Side-chain choices in a nanobody against phosphoribosylpyrophosphate synthetase

A binder for this site on a Bacteroidota phosphoribosylpyrophosphate synthetase must cover nonpolar side chains on a helix and nearby strands, while accommodating amides and acidic groups that are costly to remove from water. All structures and binding outcomes described here come from computation, not measurement.

Target sequence: MKNYDTLSEAINDLVQQGYTANFNLKGDCIEDLDTDIPLHPEDFEIDEIHRFEGMTDPDDQSILYAISSVTHQVKGLLVNAYGMYADAYSAELAAKLKMHK

Starting nanobody: EVQLVESGGGLVQPGGSLRLSCAASGFTFTPKQIIGWVRRAPGKGEELVARTKKGGSDTSYADSVKGRFTISADISKNTAYLQMNSLRVEDTAVYYCAREFYIPALGLFEVAYWGQGTLVTVSS

Co-folded model of the target and the binder:
């Protein structure tokens, strides 16, 4: 697994590996921003997790997930900020993404 | 395999025109994707010169090319284009097809490009 220095470097390399979908968190699923198709926790696997530090506040970090779904035949990226708390999301989703409680 | 293949570059005199193409394979452009063109001139960093969604609803240009360049996309051919008119010597660069990712959690855009690029040389 590669180590990336920056979020931009990771996105560029992972897109070349086929992670071309852009995902965003919803309350009980992740959503493909390109197609509006929801993926629930049972529909996807997390292939890689990468963490990046913020420039001015160490609590302002970001986390990148490389995600695949055989069911929906899609691979994509989800970026979230550290410190996002699980109480906004279903227990299944928070556990799958290993969110901080 | 996921590819972006740029073509249409070449040598042209100032005032001339070129049309660049970007063929995507291994994935399909969708209506919500932001497609763009980045150029890298010798000794300079990258510059995002044009960006658009399908249908042109979210199209913008760098001030340096506004009025001279036109970006478009043909979803049925999975291809993006950059029409470059009134070319100037300072437009000399390698041009790359790019995709923008909007990251809601961070409120920012990231630009990814990974093709070979196509060289445009504007010289008298």
């Amino acid at each position: 697994m590669k180590n990336y220095d920056t979020l931009s470097e990771a996105i560029n390399d992972l897109v070349q590996q086929g992670y071309t979908a852009n995902f965003n968190l919803k309350g009980d699923c992740i959503e493909d921003l390109d197609t509006d198709i929801p993926l629930h926790p049972e529909d996807f696997e997390i292939d890689e997790i990468h963490r990046f530090e913020g420039m001015t506040d160490p609590d302002d970090q970001s986390i990148l997930y490389a995600i695949s779904s055989v069911t929906h035949q899609v691979k994509g990226l989800l970026v979230n900020a550290y410190g996002m708390y699980a109480d906004a999301y279903s227990a299944e989703l928070a556990a799958k993404l290993k969110m901080h409680k | 395999e996921v590819q972006l293949v740029e073509s249409g570059g070449g040598l042209v005199q100032p005032g001339g025109s070129l049309r660049l193409s970007c063929a995507a394979s291994g994935f399909t452009f969708t209506p919500k994707q932001i497609i763009g063109w980045v150029r890298r001139a010798p000794g300079k960093g990258e510059e995002l010169v044009a960006r658009t969604k399908k249908g042109g609803s979210d199209t913008s240009y760098a001030d340096s090319v506004k009025g001279r360049f036109t970006i478009s996309a043909d979803i049925s051919k999975n291809t993006a284009y950059l029409q470059m008119n009134s070319l100037r010597v300072e437009d000399t660069a390698v041009y790359y097809c790019a995709r923008e990712f909007y990251i809601p959690a961070l409120g920012l855009f990231e630009v990814a490009y990974w093709g070979q690029g196509t060289l445009v040389t504007v010289s008298s």

Numbering is sequential along each chain and follows no antibody scheme. The nanobody's CDR3 loop spans the helix and strands, while CDR1 meets a loop carrying target Asp34 and Asp36. Every mutation is made in the nanobody, on the best design so far, called the template.

(1) Phe101His alters a CDR3 ring that rests on target Ile11, Val15 and Asn22, and Tyr113Asn alters a residue whose backbone hydrogen-bonds to target Asn12. If both are made, binding is likely to be far poorer. No reliable pose emerges. Lost nonpolar surface is a plausible cause, but either mutation could be responsible.

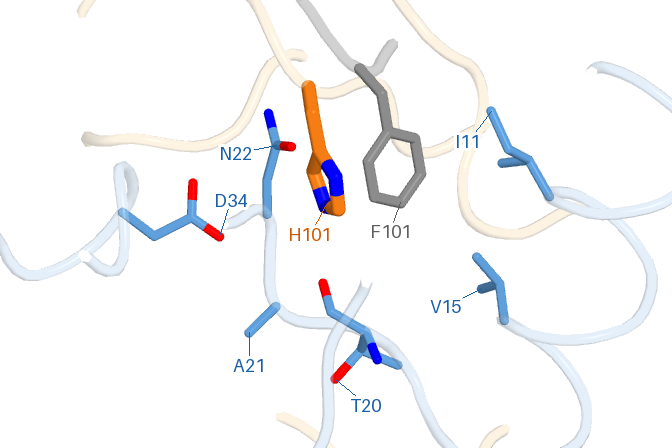
Phe101His is laid onto the template's pose near target Ile11, Val15 and Asn22, with the old side chain gray, the new one orange and target residues blue. Only one of the repeated predictions is pictured each time, with dashes for its possible hydrogen bonds; the text counts only contacts that most of the models share.

(2) Phe101His is now paired with Ala105Arg, which replaces a CDR3 methyl group lying against target Asn80. In this variant, predicted recognition is far poorer than in the template. The pose is again uncertain. Suspicion falls on the shared histidine, which is smaller and more polar than phenylalanine, though neither variant isolates it.

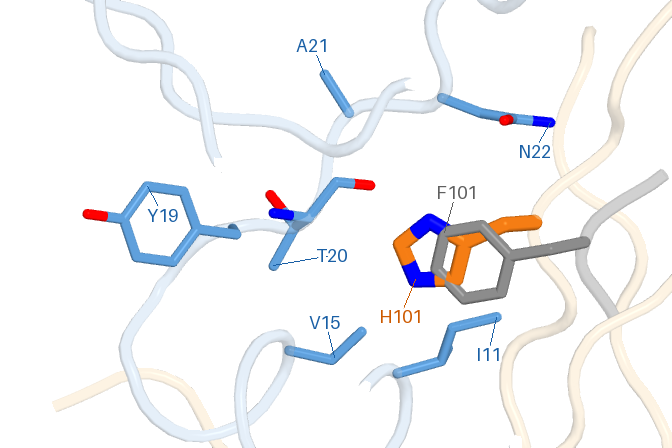
Phe101His is overlaid on the template's pose beside target Ile11, Val15, Tyr19 and Asn22.

(3) Gln33Leu replaces a CDR1 glutamine that touches and hydrogen-bonds to target Asp34. Against the target, it makes for a better predicted binder, and this variant becomes the template. Leucine only grazes Asp34. Binder Tyr113 gains contact with target Val15 but loses its bond to Asn12, while binder Val2 and Trp114 leave target Thr20 and Val15, respectively. These shifts do not readily explain the gain.

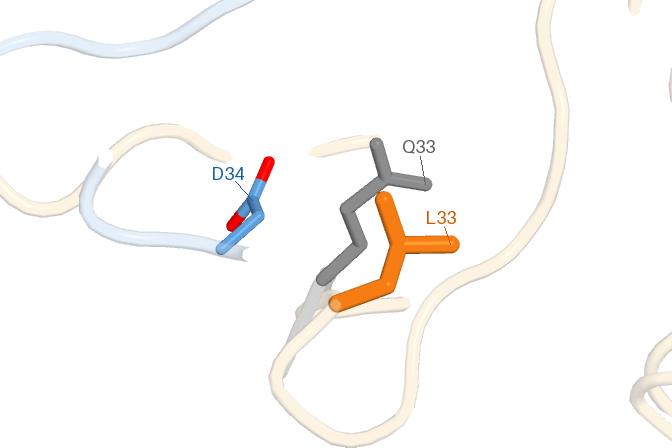
Gln33Leu is shown beside target Asp34.

(4) Thr30Ser trims a CDR1 residue touching target Asp34, and Glu100Ile changes a CDR3 residue with no lasting target contact. Predicted affinity stays about level, and the template is kept. Ser30 hydrogen-bonds to the Asp34 backbone, while Ile100 finds no partner. A small hydroxyl side chain may be enough at position 30.

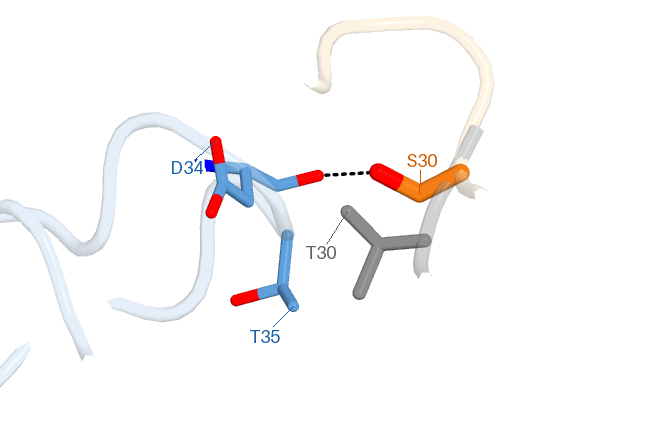
Thr30Ser is shown with target Asp34 and Thr35.

(5) Thr30Asn changes the same neighbor of target Asp34, while Arg99Leu removes a CDR3 side chain that forms a salt bridge with Asp34 and a hydrogen bond to the target Thr20 backbone. The prediction: a far worse binder. The nanobody cannot be placed with confidence. Leucine can make neither of arginine's polar interactions, a likely cause, although Asn30 may contribute.

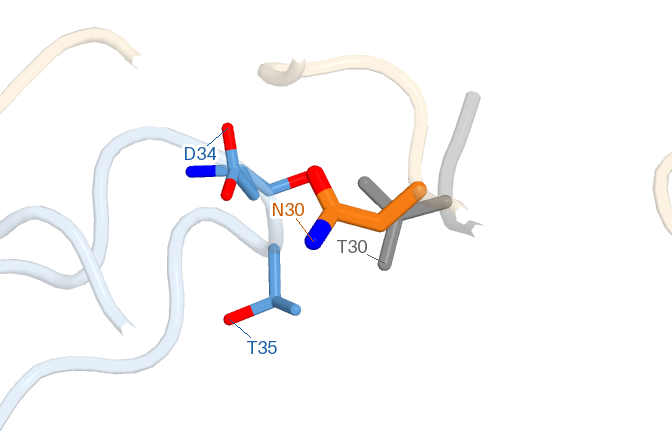
Thr30Asn is laid onto the template's pose near target Asp34 and Thr35.

(6) Phe101Trp enlarges the ring on target Ile11, Val15 and Asn22, and Ala112Gly strips the methyl from a CDR3 residue that brushes target Ile11, Asn12 and Val15. If both are made, binding is expected to be far poorer. Yet tryptophan keeps the old contacts and adds target Thr20, Ala21 and Leu77, Gly112 bonds backbone to backbone with Asn12, and binder Tyr113 reaches target Gln16. Crowding by the ring or glycine's flexibility may outweigh these additions.

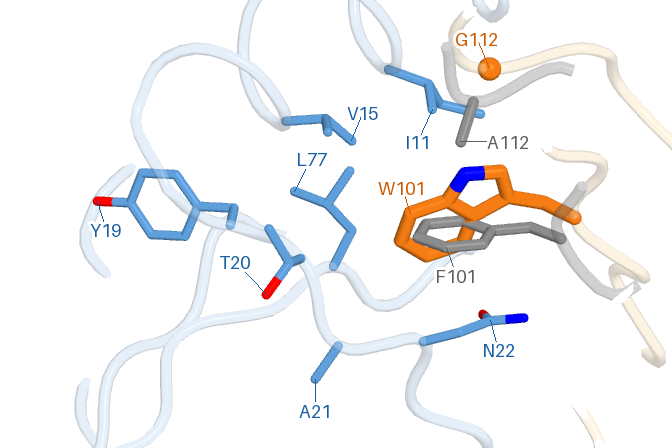
The Phe101Trp, Ala112Gly variant is shown with target Ile11, Val15, Asn22 and Leu77.

(7) Pro104Asn replaces a CDR3 proline seated against target Asn24 and target Leu33. In this variant, modelled recognition is far poorer than in the template, and no dependable pose is found. Proline probably supplies both a nonpolar surface and a backbone restraint that asparagine lacks.

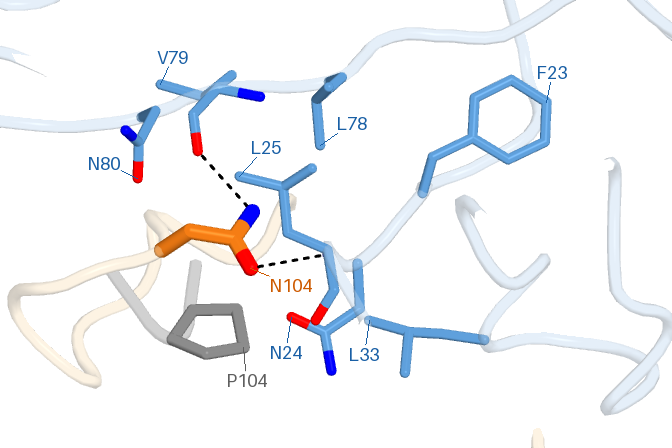
Pro104Asn is shown near target Asn24, Leu33 and Val79.

(8) Ala112Leu enlarges the residue that lightly meets target Ile11, Asn12 and Val15. It makes for a far worse predicted binder, with no settled pose. The space beside the target helix appears too tight for leucine.

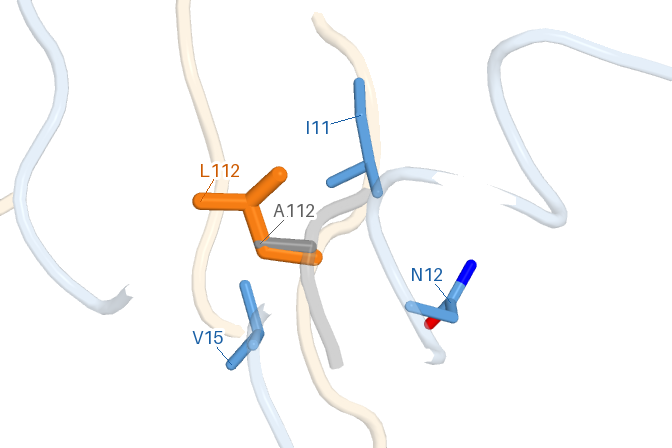
Ala112Leu is overlaid on the template's pose beside target Ile11, Asn12 and Val15.

(9) Phe101Trp and Ala112Tyr enlarge two residues that both face target Ile11 and Val15. Computed affinity falls steeply relative to the template, and the pose is unresolved. Crowding would fit both this result and that of Leu112, although the two mutations cannot be separated here.

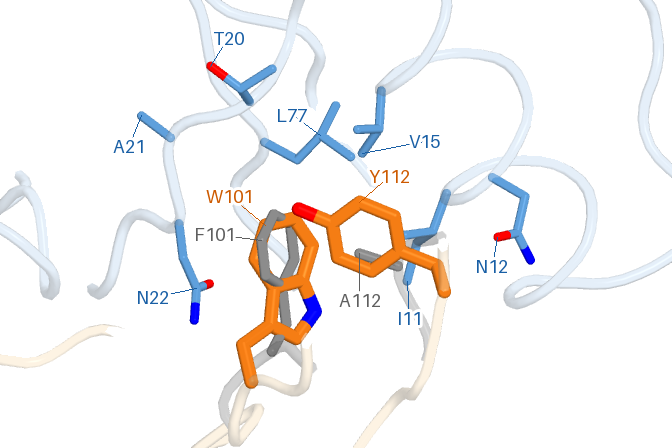
The Phe101Trp, Ala112Tyr variant is shown with target Ile11, Asn12, Val15 and Asn22.

(10) Phe27Arg changes a CDR1 residue with no persistent target contact in this template, and Ala105Lys lengthens the residue on target Asn80. The prediction: a worse binder. Arg27 touches target Ala21 and forms salt bridges with Asp32 and Asp34, while Lys105 moves to target Met84. The peripheral shifts of variant 3 reverse, and binder Leu106 loses target Val79. The new ion pairs may not repay the disturbed packing.

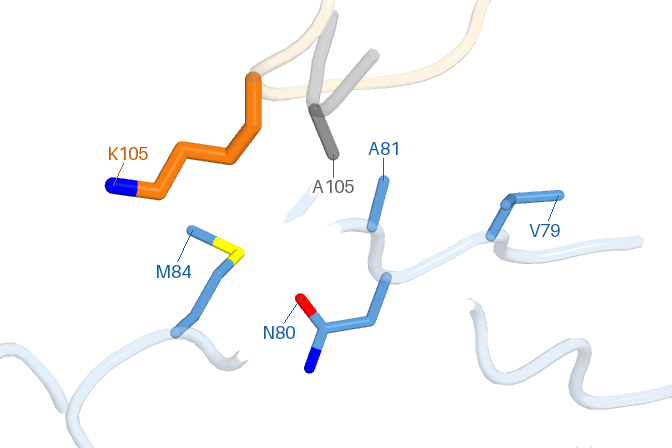
Ala105Lys is shown near target Val79, Asn80 and Met84.

(11) Phe101Tyr adds a hydroxyl to the ring on target Ile11, Val15 and Asn22. If it is made, binding is likely to be poorer. Tyrosine touches target Ala21 and Asn22 and hydrogen-bonds to the Ala21 backbone, but leaves Ile11 and Val15. Nonpolar contact with the helix seems worth more than the new bond.

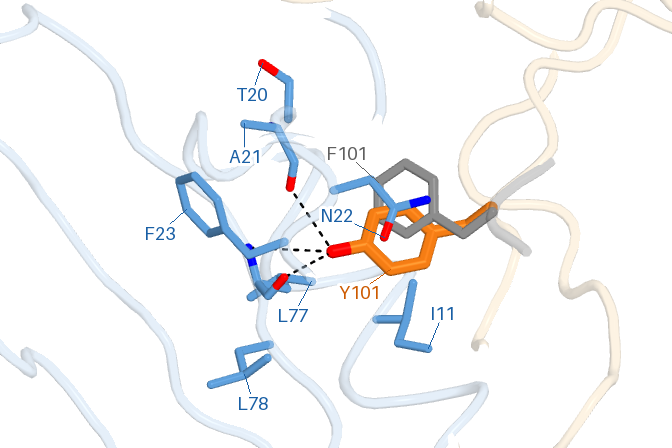
Phe101Tyr is shown with target Ile11, Ala21 and Asn22.

(12) Lys32Phe removes a CDR1 lysine that touches target Asp34 and forms a salt bridge with Asp36, while Leu33Glu replaces the binder leucine that grazes Asp34. Predicted recognition is far poorer than in the template. No trustworthy pose results. Losing a positive charge and adding a negative one probably sets CDR1 against this acidic loop.

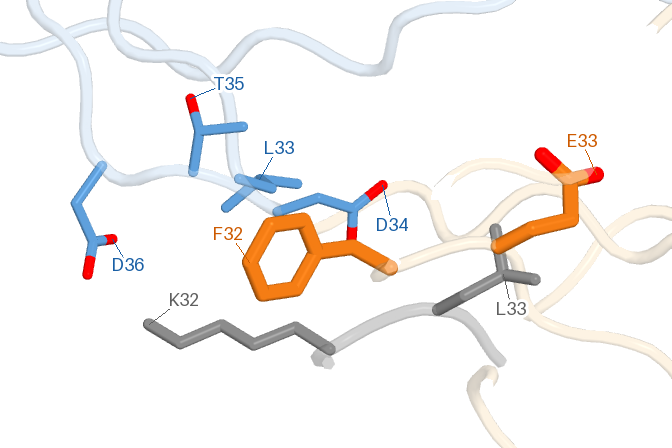
The Lys32Phe, Leu33Glu variant is shown near target Asp34 and Asp36.

(13) Leu33Phe enlarges that same binder leucine, and Glu110Tyr replaces a CDR3 glutamate that hydrogen-bonds to target Ser8 and touches Ile11. Together they make for an essentially unchanged binder in the model, so the template stays. Phe33 rests on target Asp34, and Tyr110 on target Leu7, Ser8 and Ile11. Added packing, also seen at binder Phe101 and Trp114, may offset the lost hydrogen bond and the parting of binder Leu106 from target Val79.

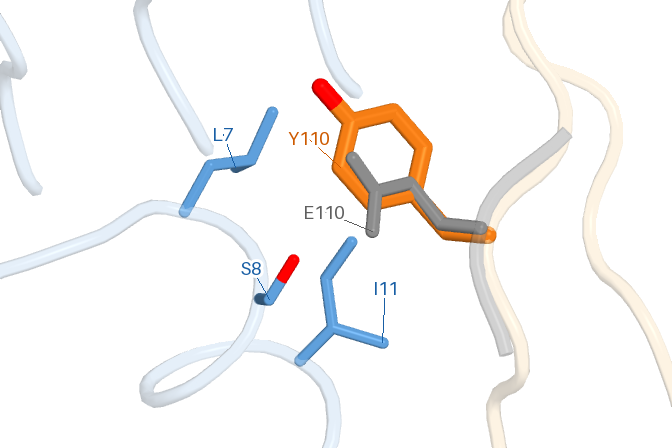
Glu110Tyr is shown with target Leu7, Ser8 and Ile11.

(14) Lys32Ala removes the salt bridge to target Asp36, and Ala105Ser adds a hydroxyl beside target Asn80. Predicted affinity falls relative to the template. Ala32 still touches target Asp34, and Ser105 hydrogen-bonds to the backbone of target Val79 and Ala81, but binder Leu106 loses Val79. The missing charge is a plausible cause, though it is not isolated.

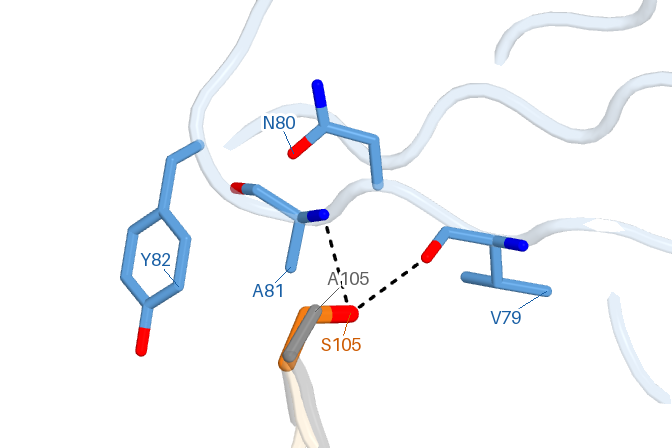
Ala105Ser is shown beside target Val79, Asn80 and Ala81.

(15) Lys54Val in CDR2 and Leu108Arg in CDR3 change residues that make no sustained target contact. The prediction: a better binder, and both mutations enter the template. Val54 remains unengaged, and Arg108 only skims target Leu7. Arginine may suit the generally acidic target, but the contacts do not account for the gain.

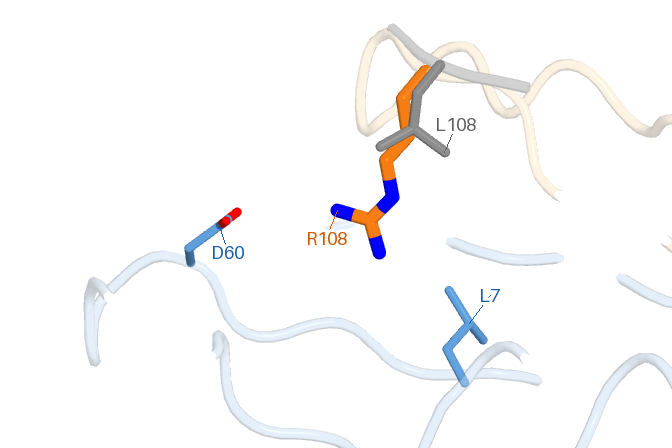
Leu108Arg is shown with target Leu7 and Asp60.

(16) Phe101His replaces the ring now touching target Ile11, Val15, Asn22 and Leu77, and Ala105Phe enlarges the residue on target Asn80. If both are made, binding is expected to be far poorer. The pose is uncertain, as in the earlier His101 variants, which again suggests that polarity is unwelcome there. Bulk at position 105 may add to the cost.

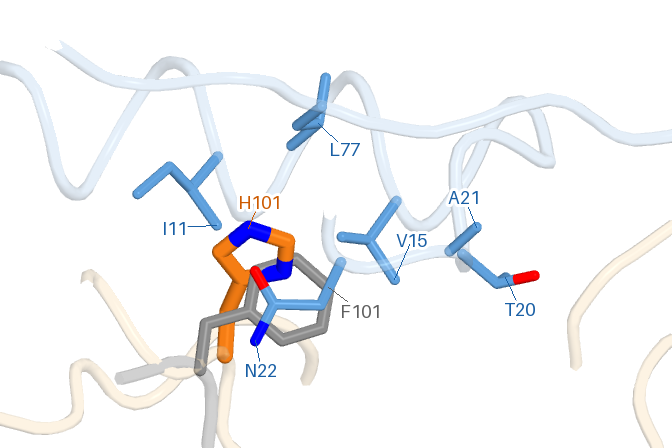
Phe101His is shown among target Ile11, Val15, Asn22 and Leu77.

(17) Val54Ala and Glu100Ile alter residues without a stable target partner. In this variant, predicted recognition is improved over the template, and both are kept. Neither new residue engages the target, so the contacts offer no explanation. Since Glu100Ile made no clear difference alongside Thr30Ser, the gain may depend on Ala54 or on the combination of changes.

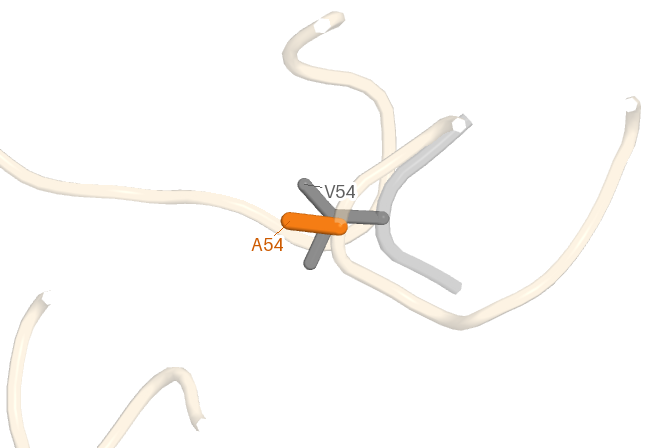
Val54Ala is shown with no target residue near enough to draw.

Variant 17 is the best design overall and is predicted to bind far better than the start, from which it differs by Gln33Leu, Lys54Ala, Glu100Ile and Leu108Arg.

Final nanobody: EVQLVESGGGLVQPGGSLRLSCAASGFTFTPKLIIGWVRRAPGKGEELVARTKAGGSDTSYADSVKGRFTISADISKNTAYLQMNSLRVEDTAVYYCARIFYIPALGRFEVAYWGQGTLVTVSS

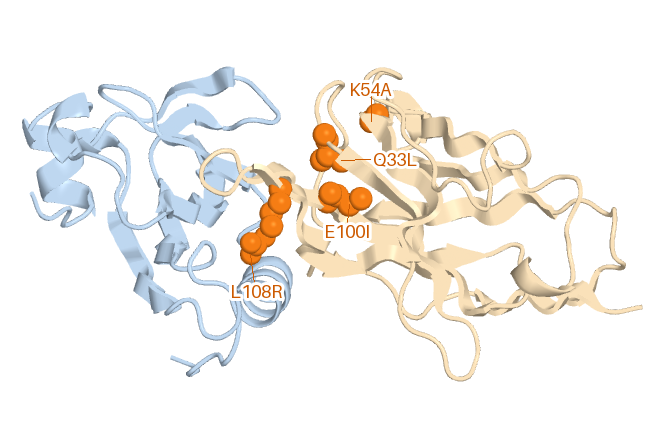
The final complex has the target in pale blue and the binder in pale orange, with side chains that differ from the start as orange spheres.

In this confidently modelled interface, CDR3 carries most of the contact. The predictions favor phenylalanine at binder position 101 against target Ile11, Val15 and Leu77, proline at 104 against target Asn24 and Leu33, and small alanines at 105 and 112. Binder Ile103 and Leu106 cover target Val79, and the binder Tyr102 backbone bonds to target Asn22, though these positions are not varied. At the acidic loop, the predictions favor positive side chains, with binder Arg99 paired to target Asp34 and binder Lys32 to target Asp36.

The predicted gains come from the margins, with leucine at binder position 33 and, in combination, Ala54, Ile100 and Arg108. The models disfavor a more polar or larger ring at 101, bulk at 112, loss of Pro104 and removal of positive charge near the aspartates, although several of these lessons rest on paired mutations. Extra hydrogen bonds or salt bridges bring no predicted benefit in variants that give up existing nonpolar packing at positions 101 or 106.